The target was trigger factor from Enterobacteriaceae.

Target sequence: MQANEIDVPAALIDSEIDVLRRQAAQRFGGNQQQAMELPRELFEEQAKRRVVVGLLLGEVIRTHELKADEARVATLIEEMASAYEDPKEVIEFYSKNKELMENMRSVALEEQAVEAVLEKAKVTEKATSFNELMNQQA

Starting minibinder sequence: SDPAAAAEIYMKYFRIWRLGRAAAASGPPDGGDFAAFLSEEEERAMDEAQDVFLEFLREVLREDRQ

Folding the sequences together gives this model.
Amino acid sequence: MQANEIDVPAALIDSEIDVLRRQAAQRFGGNQQQAMELPRELFEEQAKRRVVVGLLLGEVIRTHELKADEARVATLIEEMASAYEDPKEVIEFYSKNKELMENMRSVALEEQAVEAVLEKAKVTEKATSFNELMNQQA
Amino acid sequence: SDPAAAAEIYMKYFRIWRLGRAAAASGPPDGGDFAAFLSEEEERAMDEAQDVFLEFLREVLREDRQ
């Protein structure tokens, strides 16, 4: 897992390890004490990979000058809120908290970055196969 | 092998994973543990697609810089 081109901030890796530990606790049927006894080393490689992808998507956002699509942000909030008994109350809760809104904007931006890369992947199919004619467009 | 296919698979599971993280980190004050975590099978699929996607993502960024 040694990403040779990117220094990965330790704080981001630590945060991701905590998420992975919590995910493992859910799989142990909620036995969080047992899951939290797992060594951090077990999650470190996976955590680094996820952080690296996030950092590279951040670069795509910067180089393509992407801005959060507010309609997409609203859709994401609605999708998340649909899991609650009163989705309207959850949507209102998010809309009044700037930090929560920025978190949702970050998710929207990352989705937009993945879509930008997907668009390039469709074009690059031609460049990946030099011996083949390529003008396939999905 | 197909970067476009890998990106589509990654995007499918990424949305679930990122929404779950956002909800867990900043949900309603009394929201509890409502994280939308991936199943083991979904996580494996995401990880496999991630490797292909990561390699292509590096290529895209390299080309943008010439």

All structures and binding outcomes described here came from computation, and none was measured.

## Candidate 1: Trp17 and Ser26

Changing the binder's Trp17 to Ala and Ser26 to Met left computed binding about level. Both sat in helix 1. Trp17 had rested against the target's Glu16 and Arg50, whereas alanine only grazed Gln23. Met26 traded serine's contact with target Leu100 for a largely aromatic patch of Tyr84, Val90, Phe93 and Tyr94. A loss may have offset a gain, but the substitutions were not separated. The starting design remained the running best.

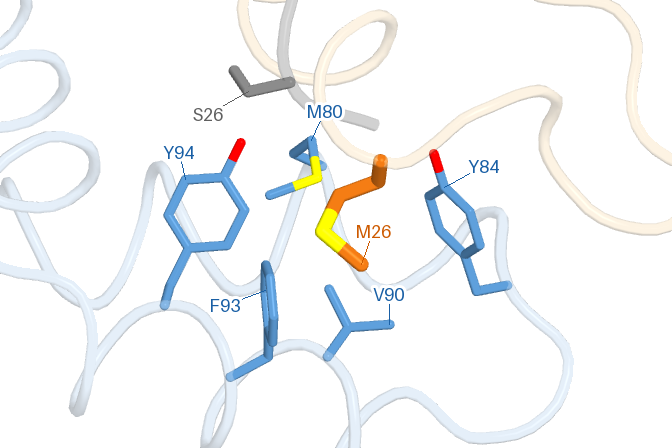
Ser26 to Met, with the old side chain in gray, the new one in orange, and target Met80, Tyr84, Val90, Phe93 and Tyr94 in blue. Throughout, dashed lines are the polar contacts of just the one model drawn; the text follows the consensus of the predictions, so the two can differ.

## Candidate 2: Gly32

Gly32 to Ala, in the binder's loop, made no appreciable difference to predicted binding. Glycine had no lasting contact with the target, and the added methyl group only brushed target Gln26, probably burying too little surface to matter.

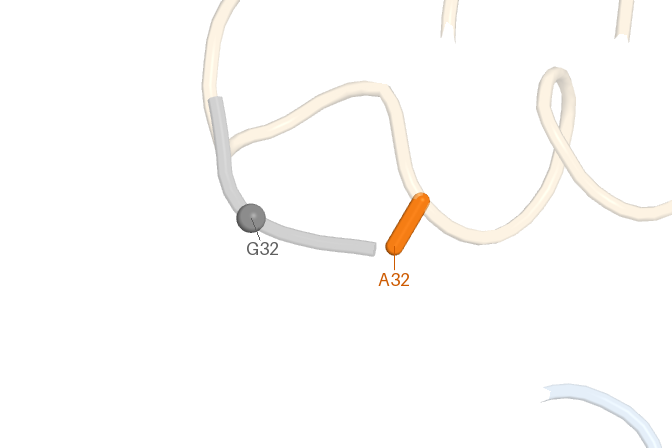
Gly32 to Ala, with the old binder overlaid on the new pose.

## Candidate 3: Pro29

With Pro29 to Met, the binder was expected to bind about as well as before. This loop proline had leaned on target Phe93, while the more flexible methionine scarcely reached Tyr84. The proline's contact therefore looked dispensable.

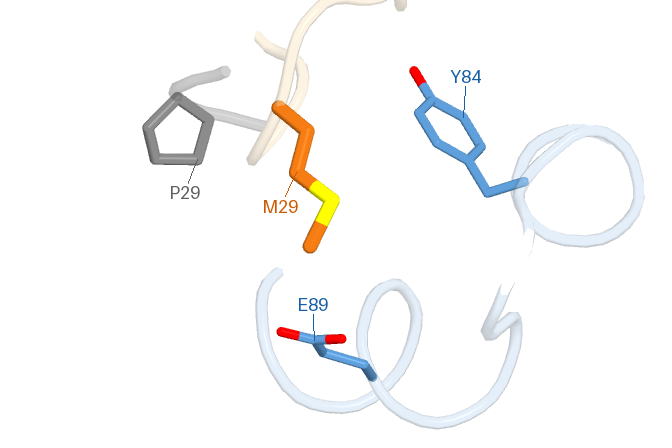
Pro29 to Met, shown with target Tyr84 and Glu89.

## Candidate 4: Asp33

Computed binding held steady when the binder's loop took Asp33 to Glu. Aspartate had no regular partner on the target. Glutamate kept the negative charge and added a little reach, but only skimmed target Tyr84.

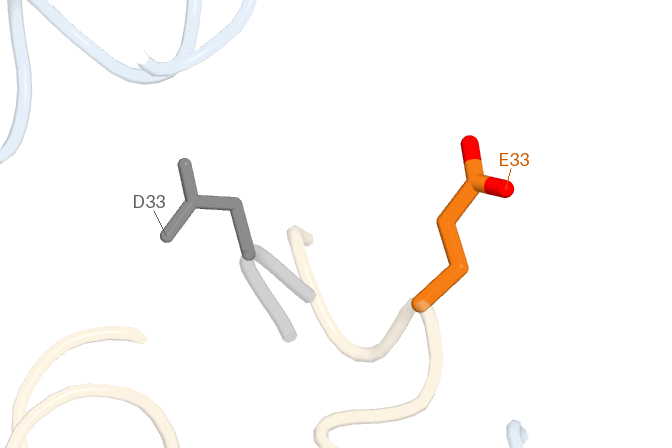
Asp33 to Glu, with the old binder superimposed on the new pose.

## Candidate 5: Phe37

Phe37 to Leu, also in the binder's loop, left predicted binding essentially unchanged. The aromatic ring had lain against target Gln23 and Gln26, and leucine kept neither contact, suggesting that the ring gained little from these polar side chains. The starting design was still the running best.

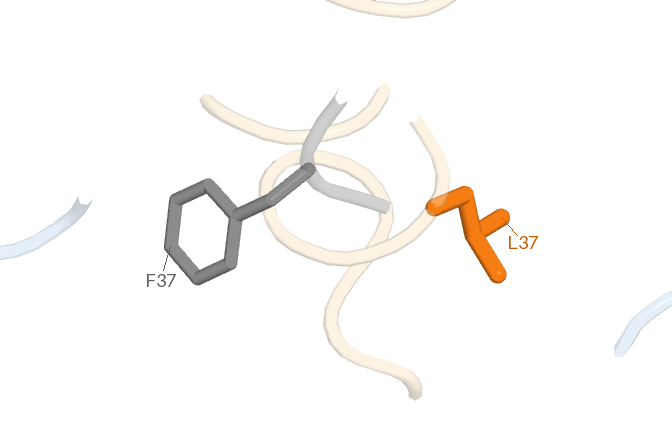
Phe37 to Leu, in an overlay of the old binder on the new pose.

## Candidate 6: Phe14 and Glu43

The candidate combining Phe14 to Arg and Glu43 to Met was expected to be a much stronger binder. In helix 1, Phe14 had placed a nonpolar ring against target Glu110. Arginine instead met that carboxylate with a positive charge and formed a salt bridge.

In helix 2, Glu43 had made salt bridges with target Arg27 and Arg50 and a hydrogen bond to Gln46. Methionine gave these up and lay against Arg50. That can be a fair trade, since exposed salt bridges compete with water and arginine's long side chain offers surface for nonpolar contact. The binder's Met11 also gained contact with target Leu57 and Glu110, and its Asp2 no longer sat near the like-charged target Glu125.

Neither substitution could be credited alone, and both were carried forward in the new running best.

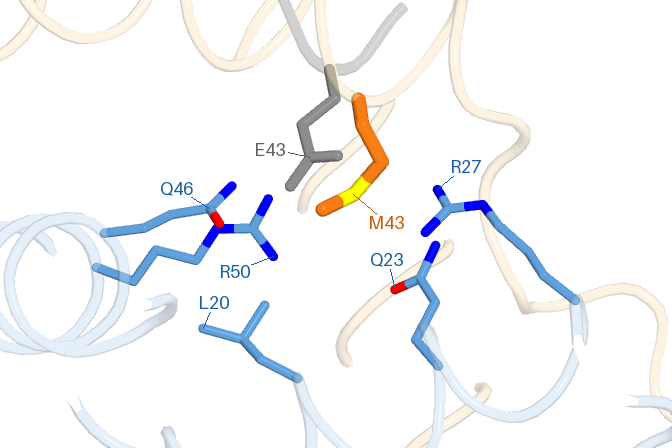
Glu43 to Met, among target Leu20, Gln23, Arg27, Gln46 and Arg50.

## Candidate 7: Ala36

Ala36 to Leu, in the binder's loop, sent computed binding sharply down. Neither residue consistently touched the target, so direct contacts did not explain the drop. Elsewhere, among other shifts, the binder's Met11 lost contact with target Leu57 and Glu110. The bulkier residue may have altered the loop and with it the seating of the helices.

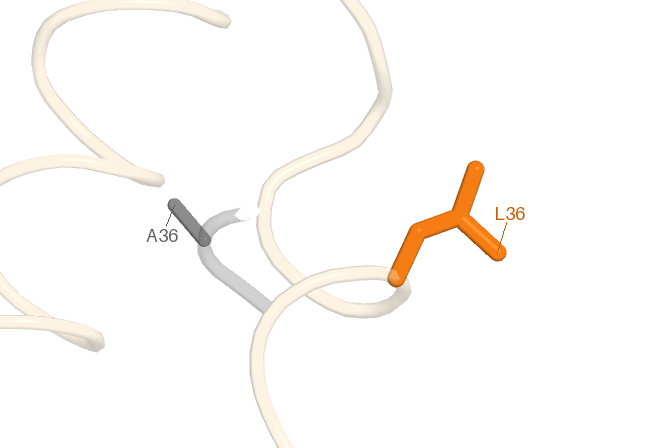
Ala36 to Leu, with the old binder laid over the new pose.

## Candidate 8: Glu8

Glu8 to Arg, a charge reversal in helix 1, was expected to give a weaker binder. Neither side chain had a stable partner on the target. The binder's Arg18 fitted less closely against target Glu110, and its Phe37 parted from target Gln26. Extra positive charge on an arginine-rich helix may have been unfavorable, but the contacts gave no clear cause.

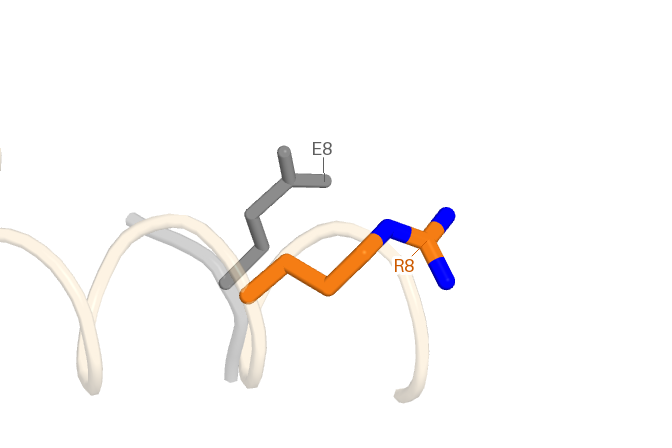
Glu8 to Arg on the binder, in close-up.

## Candidate 9: Trp17

Computed binding went down with Trp17 to Tyr in the binder's first helix. Tryptophan had spread across target Glu16, Val19 and Arg50. Tyrosine stayed against Val19 but met Glu16 and Arg50 through hydrogen bonds, and the binder's Met11 lost touch with target Leu57 and Glu110. The broad indole surface seemed to suit this site better than a smaller ring with a hydroxyl.

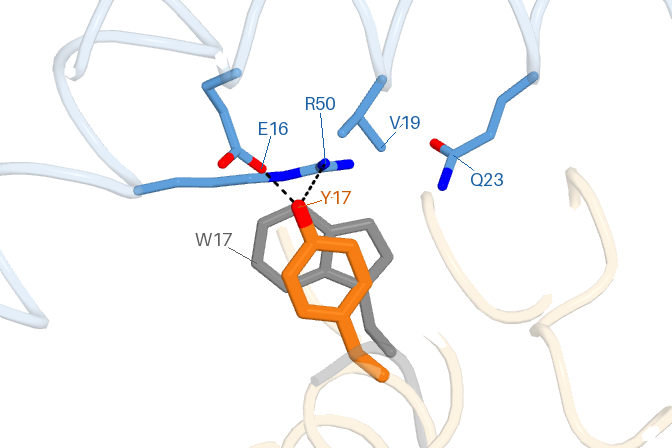
Trp17 to Tyr, beside target Glu16, Val19, Gln23 and Arg50.

## Candidate 10: Gly20

A much weaker binder was predicted for Gly20 to Ala. Neither residue at this helix 1 position engaged the target, and no contacts were lost elsewhere, so the interface offered no explanation. Alanine normally favors helices, but its methyl group might have crowded the binder's own fold here.

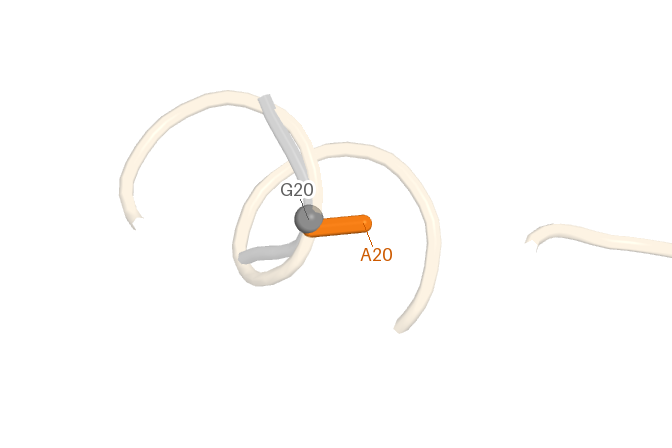
A close view of the binder's Gly20 to Ala substitution.

## Candidate 11: Leu54

Computed binding went up with Leu54 to Ala in the binder's second helix. Leucine had pressed against target Val52 and Val53, whereas alanine made only glancing contact with Val53 and Leu56. Other binder residues gained partners: Arg14 reached target Leu57, Arg58 met target Leu56, and Asp64 formed a hydrogen bond to target His64.

Removing bulk may have let the helix settle more comfortably, repaying the lost hydrophobic contact. This candidate became the running best, carrying Ala54 along with Arg14 and Met43.

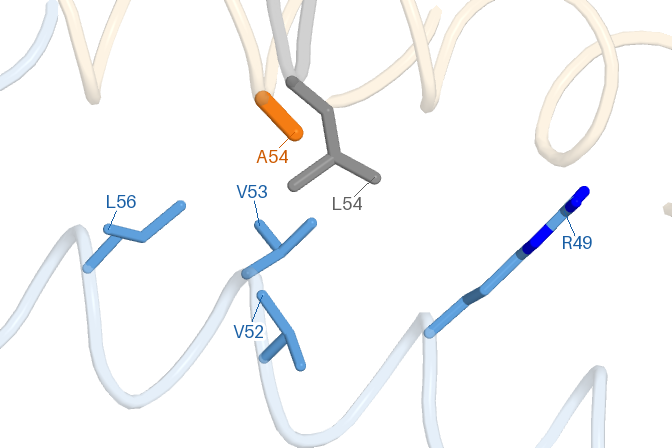
Leu54 to Ala, opposite target Arg49, Val52, Val53 and Leu56.

## Candidate 12: Asp33 and Gln50

Pairing Asp33 to Ser with Gln50 to Glu produced no clear change in computed binding. In the binder's loop, serine dropped a faint contact with target Gln26. In helix 2, glutamate kept glutamine's contacts with target Arg49 and Val53 and added a salt bridge to Arg49. That bridge may have been worth little because the binder's Asp51 already paired with the same arginine, although its effect was not isolated.

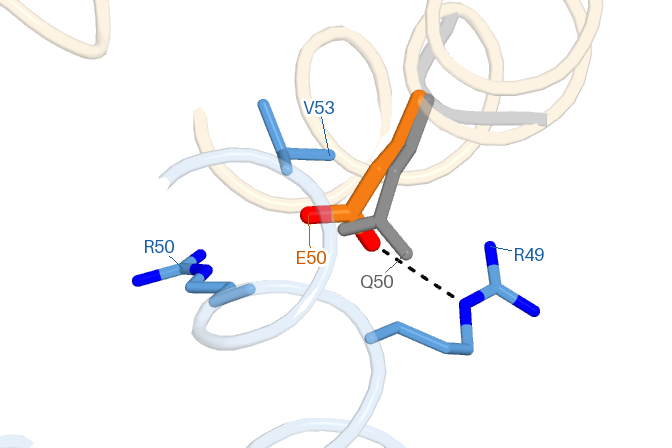
Gln50 to Glu, with target Arg49, Arg50 and Val53.

## Candidate 13: Ser26

Ser26 to Asn was expected to make the binder neither stronger nor weaker. At the end of helix 1, both small polar residues sat against target Leu100, and the remaining contacts were undisturbed.

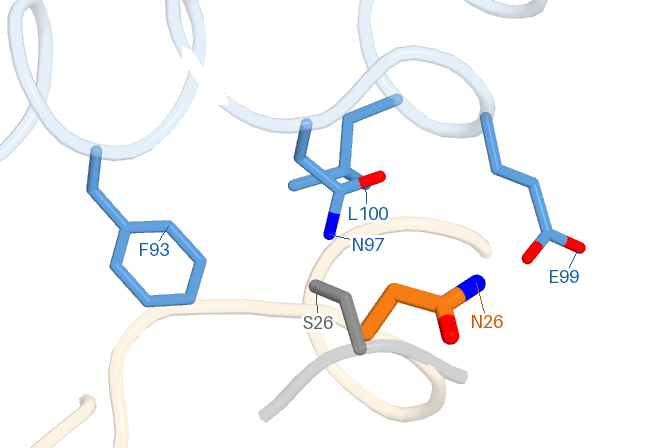
Ser26 to Asn, near target Phe93, Asn97, Glu99 and Leu100.

## Candidate 14: Pro28 and Arg65

Predicted binding stayed about the same after Pro28 to Leu and Arg65 to Asn. In the running best, the loop proline had no persistent target contact, while leucine nestled against target Tyr84, Val90 and Phe93. At the end of binder helix 2, asparagine lost arginine's marginal contact with target Asn4. As in candidate 1, reaching the aromatic patch brought no net benefit, though a second substitution again complicated the reading.

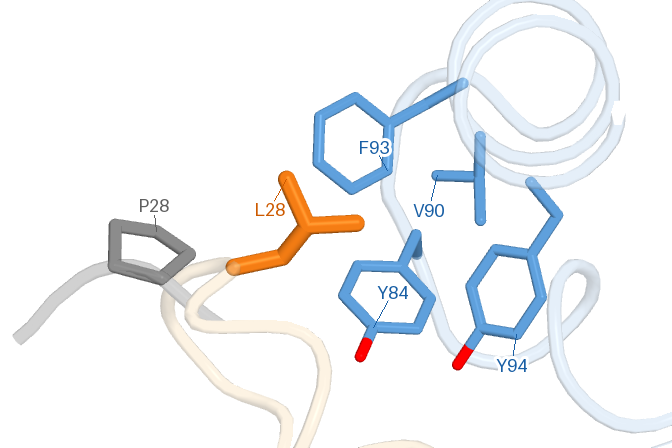
Pro28 to Leu, alongside target Tyr84, Val90, Phe93 and Tyr94.

## Candidate 15: Met11

With Met11 to Ala in the binder's first helix, computed binding fell steeply. Methionine had stretched among target Leu57, Glu110, Glu111 and Val114, and alanine reached only Val114. The binder's Arg15 and Phe56 also lost contact with target Leu76 and Leu118, respectively. A long, flexible, nonpolar side chain apparently filled a space between target helices that a methyl group could not.

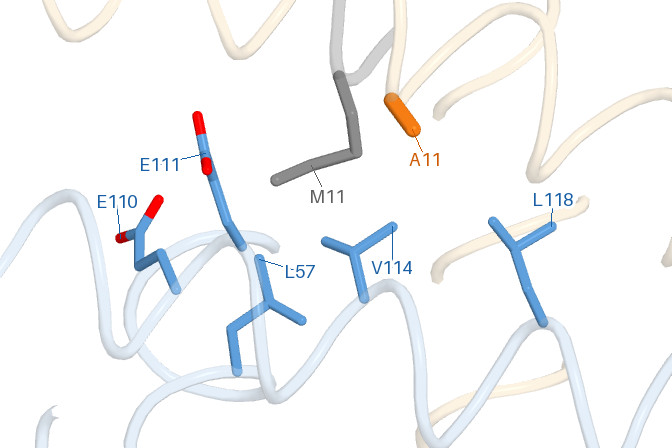
Met11 to Ala, amid target Leu57, Glu110, Glu111, Val114 and Leu118.

## Candidate 16: Gly32

Gly32 to Ala, now made in the updated running best, again left computed binding level. Where the binder's loop glycine had no partner, alanine this time rested against target Tyr84. The new contact was presumably too small to matter, or was offset by shifts elsewhere.

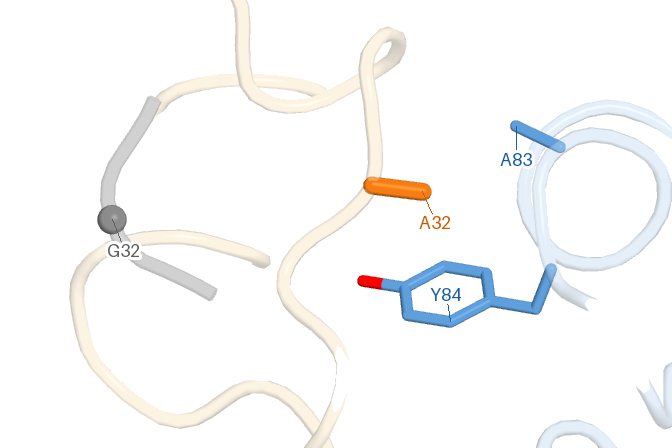
Gly32 to Ala, next to target Ala83 and Tyr84.

## Candidate 17: Phe34

The candidate with Phe34 to Pro was expected to bind about as well as the running best. Proline gave up the loop phenylalanine's contact with target Arg22. The binder's Glu40 also lost its salt bridge to target Arg27, while its Phe37 regained target Gln26. Neither lost interaction appeared essential, and the substitution was not kept.

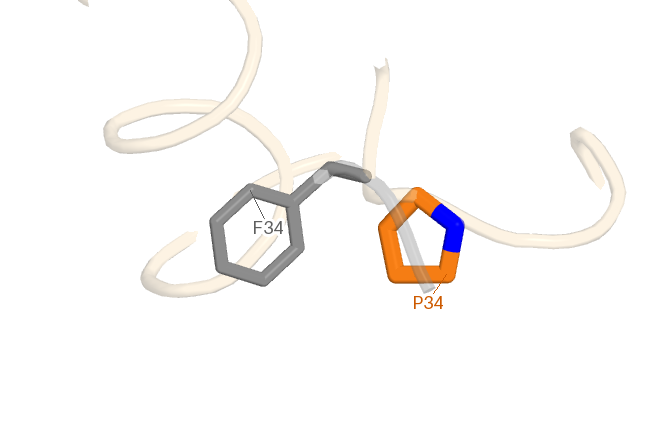
Phe34 to Pro, with the old binder placed on the new pose.

## The overall best and what the predictions favored

Candidate 11 was the overall best, carrying Phe14 to Arg, Glu43 to Met and Leu54 to Ala. It was expected to be a much stronger binder than the starting design, and its interface was predicted with confidence.

Final sequence: SDPAAAAEIYMKYRRIWRLGRAAAASGPPDGGDFAAFLSEEEMRAMDEAQDVFAEFLREVLREDRQ

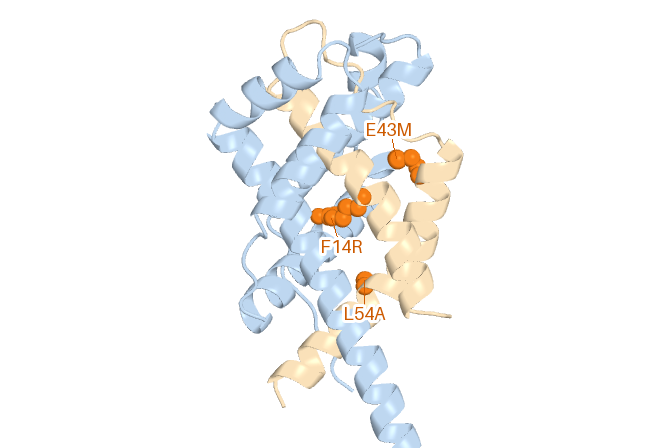
The final complex, with the target in pale blue, the binder in pale orange and the side chains that differ from the start as orange spheres.

The predictions favored an interface carried by the binder's two helices. In helix 1, they preferred a long nonpolar side chain at position 11 and a broad aromatic one at 17, where tryptophan outperformed tyrosine. Around these, the binder's Arg14, Arg15, Arg18 and Arg21 matched an acidic target surface made of Glu16, Glu79, Glu110 and Glu111.

In helix 2, they favored a small residue at 54 and a flexible nonpolar one at 43 against target Arg50, although Met43 was only assessed together with Arg14. The binder's Phe53, Phe56, Leu57, Val60 and Leu61 covered hydrophobic target surface around Val53, Leu56, Val114 and Val117, but were never varied.

The changes to avoid, by these predictions, were alanine at binder position 11, tyrosine at 17, arginine at 8, and added bulk at Gly20 or Ala36, even though the last three positions made no consistent target contact. Most other loop substitutions were tolerated, and extra contact with the target's Tyr84 and Phe93 patch brought no clear gain in computed binding.